Designing a minibinder against an HxlR family regulator

A surface crowded with arginines poses a chemical problem: a binder must accommodate positive charges that are comfortable in water while covering the small nonpolar patches between them. This site, on an HxlR family transcriptional regulator from Alphaproteobacteria, spreads that mixture over helices, strands and a proline-containing loop.

Target sequence: MPDLSDQPCLIARSLALVGDAWSMLILRDAHAGLTRFDEFRKSLGIAPTILTRRLSALTDEGLLEKRRYSERPPRDEYVLTEAGRDFLPVLFSIGAWGRKHRNKNGVTRFFDAETGTEIDPVTIDRTTGAPIGTRPIRIAAPE

Starting binder, 64 residues: SPLGEEGVVARLPDEENDYNVYAYRDDDGEIFFFFALVDDPDDLNPLDDDDPVIAPVREILAAQ

Modelled complex:
Amino acid sequence: MPDLSDQPCLIARSLALVGDAWSMLILRDAHAGLTRFDEFRKSLGIAPTILTRRLSALTDEGLLEKRRYSERPPRDEYVLTEAGRDFLPVLFSIGAWGRKHRNKNGVTRFFDAETGTEIDPVTIDRTTGAPIGTRPIRIAAPE
Amino acid sequence: SPLGEEGVVARLPDEENDYNVYAYRDDDGEIFFFFALVDDPDDLNPLDDDDPVIAPVREILAAQ
């Protein structure tokens, strides 16, 4: 795999960290409130050795941070950082695309916990309010 | 299951807590060490890399 972290494309740089399925699913589960190693392991069915490597990478890159919750023996939780919490809309955008193009059977649904309204995500340009994909896009080289 | 379904389980003494140590080998042959308290078997955790129980567990694995 080429070293995506050096690319001028931000999508490519992001995929260097989150571009494998386990890392993405760990972030999904962390947003769902899971923090402990064995919670992730059971939820994902992931081999413990792979999970160790992925949690370490997400921690080293600043999306999770370890928080010691027991000293004897030492046990840690993995808690979302600000950068990790900012990933939630990305997860929802992937889910929205999948609901439209990959929804063949019953799927998980997400609701606003206070209003009870089902969440229907859309990505918009903050400046214009227009949904991304409805206005022409020009790509510019880095300055 | 430990080590691709066939890992080693060891129970090692601790003054404050009894726990079981588990060893898992990945596809490249590298071994990772974990533990779970006897009283909390549903909370598997990685051992710190410098944990002193690792050497005895490695000896157990070498005997297999």

All structures and binding outcomes described here are computed predictions, not measurements.

Initially, the binder's third strand lays F32 against target T49, T52 and R53, F34 against target F37 and P48, and F35 and L37 against target P73. On its fourth strand, L44 meets target D38 and R41. Acidic binder residues form salt bridges around these contacts. Each design alters the parent, meaning the best binder so far, and substitutions always refer to the binder.

With L37->F and L44->A, predicted binding is weaker. The new phenylalanine keeps target P73 and adds R75, but the short alanine gives up leucine's packing against target D38 and R41. That loss may outweigh the gain, although neither substitution is tested alone.

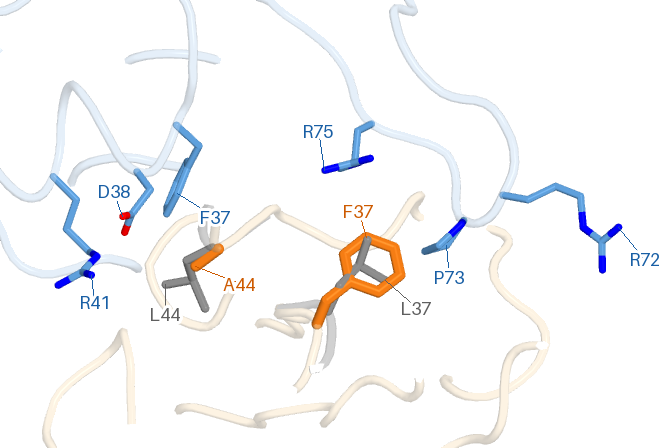
L44->A and L37->F near target D38, R41, P73 and R75, with old side chains gray, new ones orange and target residues blue. Only one of the repeated predictions is pictured each time, with dashes for its possible hydrogen bonds; the text counts only contacts that most of the models share.

Combining F34->Q and L44->R makes the modelled interaction much weaker. Both nonpolar side chains become polar, and the binder has no reliable placement. Plausibly, glutamine covers target F37 and P48 poorly, while arginine brings positive charge near target R41.

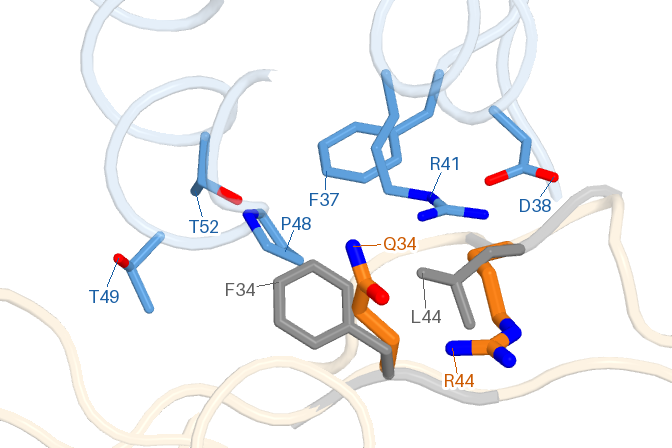
L44->R and F34->Q laid onto the parent's pose, near target F37, R41 and P48.

The design carrying Y24->S and L44->Q ranks far lower. In the parent, second-strand Y24 rests on target P48 and L44 on target D38 and R41. The variant's position is too uncertain to show what replaces these contacts or which substitution matters more.

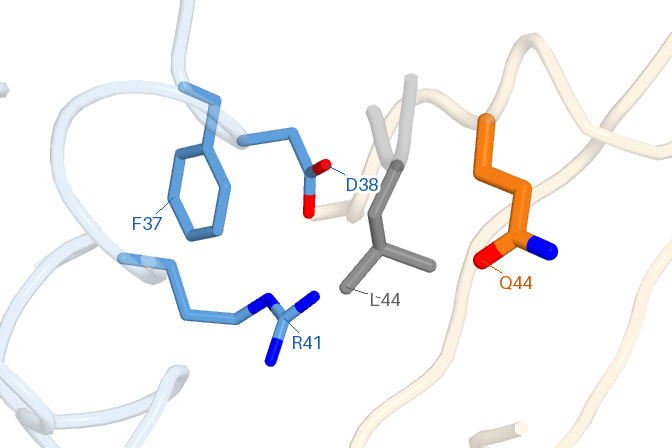
L44->Q beside target F37, D38 and R41.

For the loop substitutions E15->G and D40->E, the predicted effect is positive, and both are carried forward. Binder position 15 has no persistent target contact before or after, while position 40 keeps its salt bridge to target R75. The longer glutamate may reach it more comfortably, but the contacts do not explain the gain.

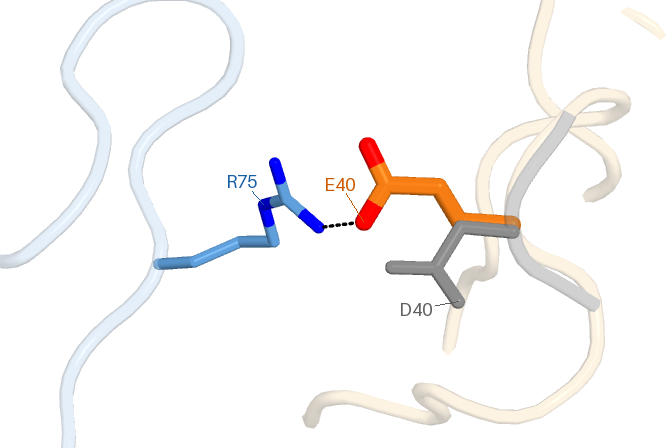
D40->E beside target R75.

Computed binding goes down sharply with E6->L, N17->Q, F32->A and L44->A. Binder E6 and N17 only graze the target in the parent, whereas F32 and L44 sit against its helices. Trimming both to alanine probably removes important packing, though no dependable pose emerges to confirm this.

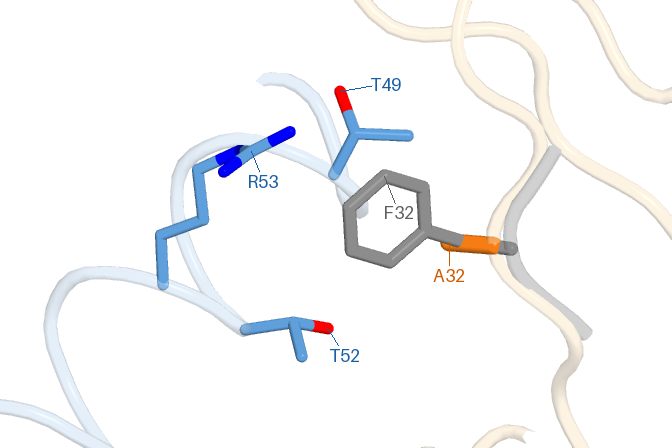
F32->A laid onto the parent's pose, near target T49, T52 and R53.

Together, D43->W, N45->V, P46->F and D48->I make predicted binding much weaker. The parent's D43 pairs with target R36 and R75, its D48 pairs with target R68, and its D43 and N45 hydrogen-bond to target Y69. The nonpolar replacements cannot reproduce this network, and the binder docks differently, with tryptophan against target residues including L55 and Y78. The new packing apparently fails to compensate.

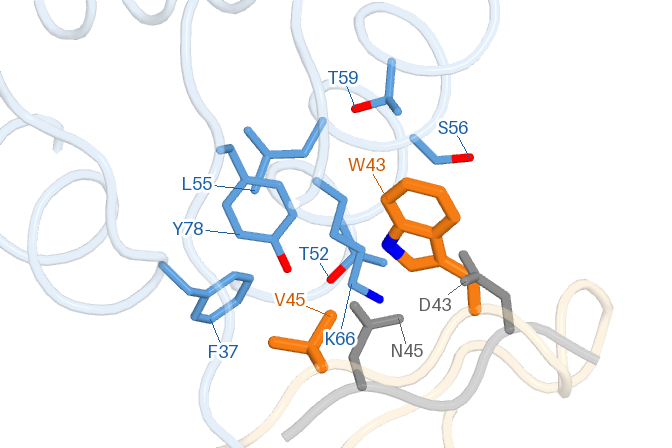
D43->W and N45->V near target F37, T52, L55 and Y78, with the parent laid onto the new pose.

The predicted effect of N17->F, E30->L, E40->Q and P46->K is strongly negative, with no trustworthy pose. Binder E30 and E40 lose the charges that pair with target R53 and R75, and lysine replaces a proline resting on target F37. A more positive binder probably suits this basic surface poorly.

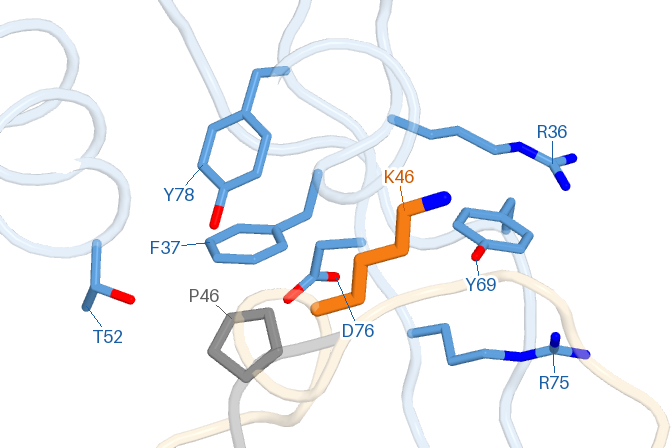
P46->K laid onto the parent's pose, near target R36, F37 and R75.

With E16->D, F32->H, F34->Y and E40->D, the design ranks lower. The binder shifts: its positions 32 and 34 leave the target's helices for loop residues P73 and P74, and the shortened acids lose their bridges to target R72 and R75. Substitutions that look conservative can together rearrange a modelled interface.

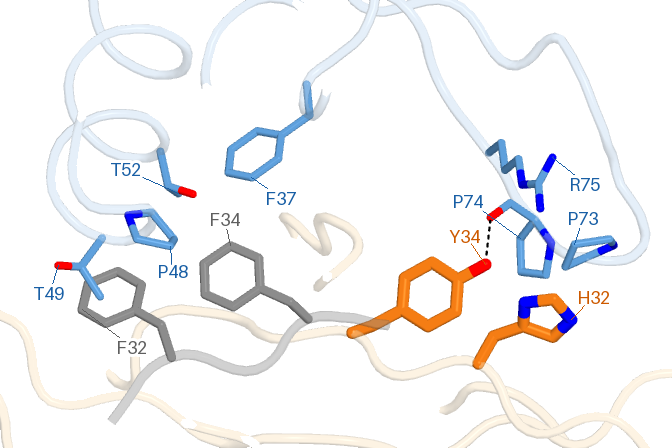
F34->Y and F32->H with target F37, P48, P73 and P74.

The modelled interaction gets far weaker with N17->Q, Y24->F, R25->F and F32->Y. Tyrosine adds a hydroxyl to the ring lying against target T49, T52 and R53, where it might lack room or a partner. With several substitutions and no reliable placement, this remains a guess.

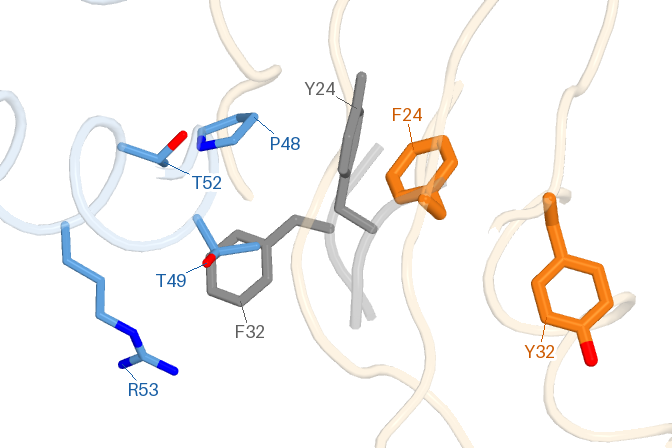
F32->Y and Y24->F laid onto the parent's pose, near target P48, T49, T52 and R53.

After F35->W and D43->N, computed binding goes down. Tryptophan touches the same target residues as phenylalanine, P73 and R75. Neutral asparagine trades aspartate's links to target R36, R75 and Y69 for a hydrogen bond to target K42, and binder E40 also loses its salt bridge. Lost charge pairing is a likely contributor.

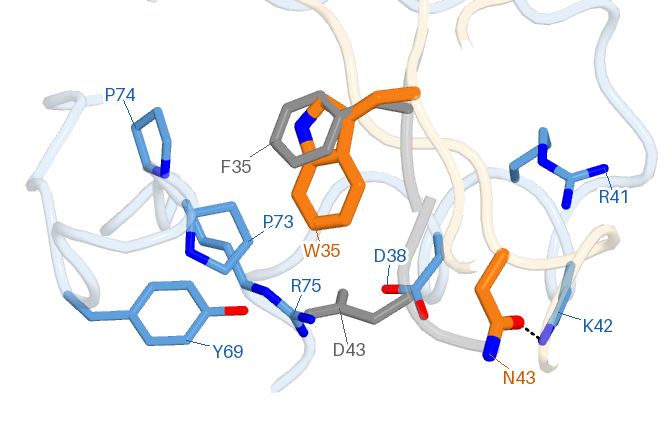
F35->W and D43->N near target K42, Y69, P73 and R75.

A design with E16->K, F32->Y, L37->F and L44->P ranks much lower and cannot be placed with confidence. Lysine reverses the charge facing target R72. Proline constrains the backbone and removes its amide hydrogen, which could disturb the fourth strand where the parent's L44 makes a backbone hydrogen bond to target D38.

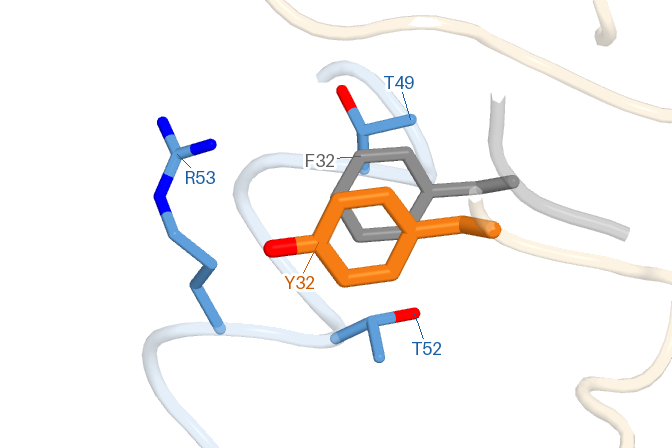
F32->Y beside target T49, T52 and R53.

With P13->R and Y24->Q, predicted binding is stronger, and this design becomes the parent. Binder position 13 still makes no lasting target contact, and glutamine gives up tyrosine's packing on target P48, merely brushing T49. Elsewhere, binder D14 and D28 gain bridges to target R72 and R53, while binder E16 and D42 lose theirs. The benefit may therefore be indirect.

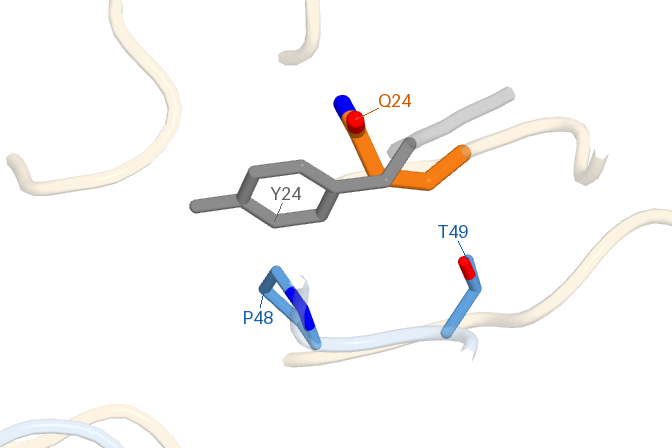
Y24->Q beside target P48 and T49.

Introducing F35->Y and L37->Y has a negative predicted effect. Binder position 35 exchanges packing on target P73 and P74 for a hydrogen bond to the P74 backbone, while the tyrosine at 37 covers both prolines. Contacts with target R68, R72 and R75 disappear elsewhere, suggesting that the larger, more polar side chains unsettle the fit.

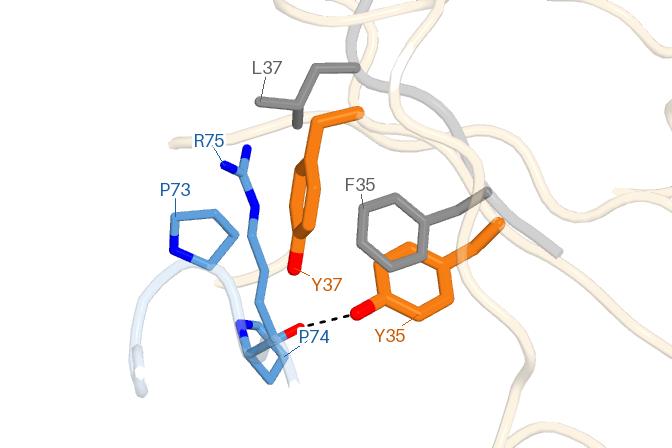
F35->Y and L37->Y beside target P73, P74 and R75.

Computed binding goes up with V8->I, A10->M, L12->A and P56->E, and all four are kept. These positions, in a loop, the first strand and the helix, have no consistent target contact in either design. Binder D14 gains packing on target R72 and P73, but other contacts vanish. An adjustment within the binder is possible, though the contacts leave the cause open.

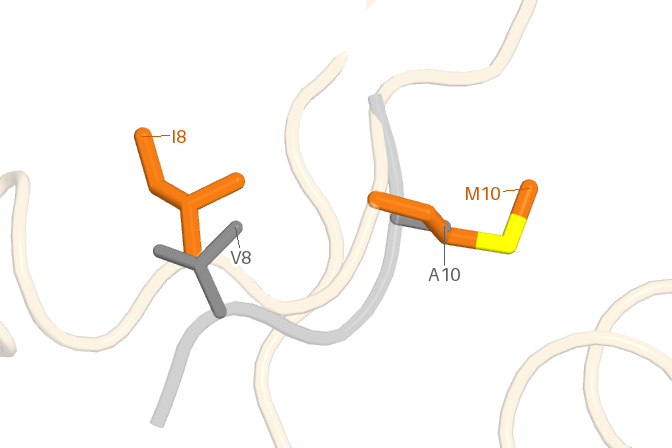
V8->I and A10->M, with no target residue close enough to draw.

The combination E16->D, N17->D, F32->H and F34->Y weakens predicted binding. Binder position 17 loses its hydrogen bond to the backbone of target R72, and histidine retains target T49 but releases T52 and R53. Tyrosine adds hydrogen bonds to target T52 and the P48 backbone, apparently too little compensation, perhaps because they replace bonds to water.

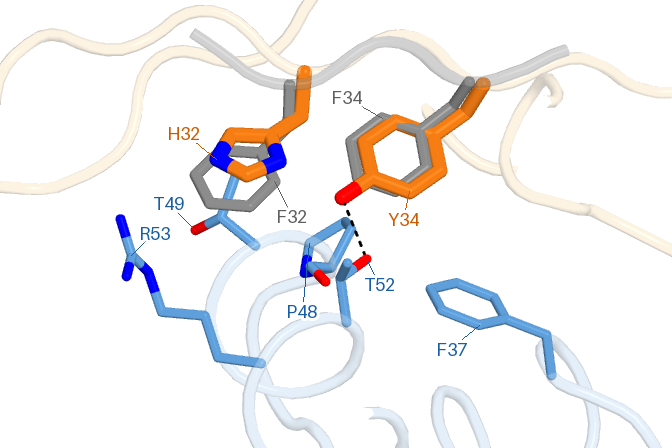
F34->Y and F32->H near target F37, P48, T49, T52 and R53.

With P2->L, Q24->F, E30->V and F32->H, the modelled interaction gets weaker. Phenylalanine restores position 24's packing on target P48, but leucine loses proline's contact with target R41, and valine cannot bridge to target R53. Histidine again reaches only target T49, suggesting that this smaller, polar ring covers the patch less well.

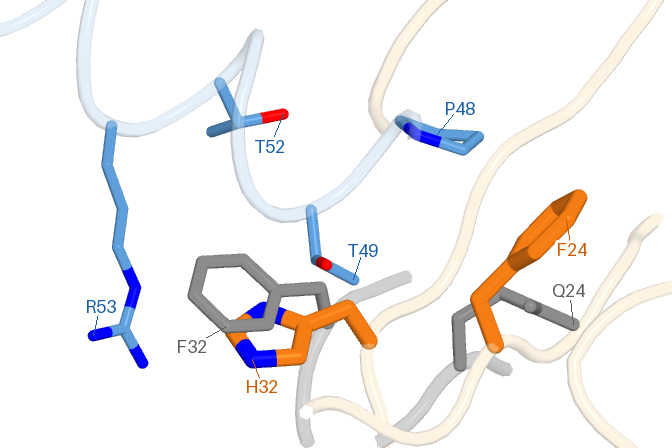
F32->H and Q24->F near target P48, T49, T52 and R53.

The design with F34->M and L44->N ranks lower. Methionine keeps target F37 but loses P48 and T49. Asparagine adds a hydrogen bond to target D38 while giving up the parent leucine's contact with target P48. Poorer coverage of that nonpolar proline is a plausible cause, alongside the loss of binder E30's bridge to target R53.

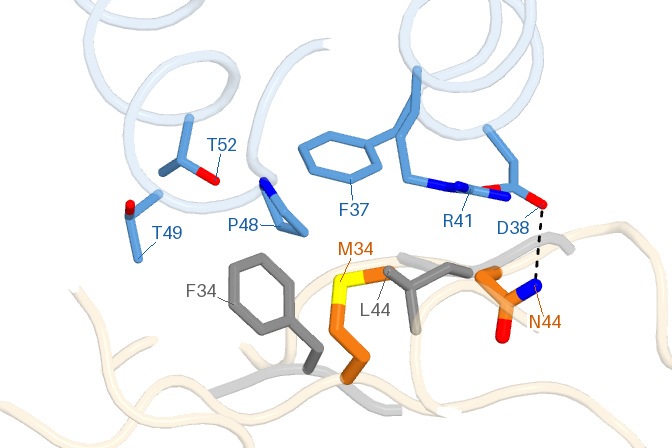
L44->N and F34->M near target F37, D38, P48 and T49.

The best design overall carries V8->I, A10->M, L12->A, P13->R, E15->G, Y24->Q, D40->E and P56->E. It ranks far higher than the start, and its interface is predicted with confidence.

Final sequence: SPLGEEGIVMRARDGENDYNVYAQRDDDGEIFFFFALVDEPDDLNPLDDDDPVIAEVREILAAQ

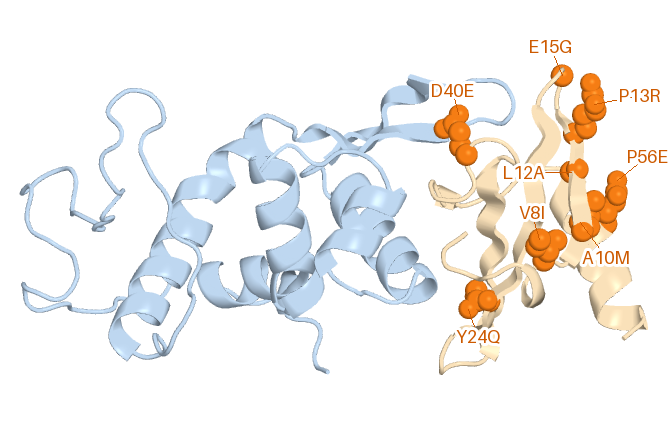
The final complex, with the target pale blue, the binder pale orange and side chains differing from the start as orange spheres.

The predictions favor a nonpolar strand surface bordered by acids. On the binder, that means phenylalanine at 32 against target T49, T52 and R53, and at 34 against target F37 and P48, supported by binder L44 and P46. Binder F35 and L37 supply nonpolar cover for target P73 and R75. Around them, binder D26 and E30 pair with target R53, binder E40 and D43 with target R75, binder D14 with target R72, and binder D48 with target R68.

The predictions disfavor shrinking the central nonpolar side chains, making them polar, enlarging those at 35 and 37, or removing the acids at 30, 40 and 43. Because substitutions always come in groups, these preferences are inferred. The computed gains come from designs that preserve this core and vary its edges or positions away from the target.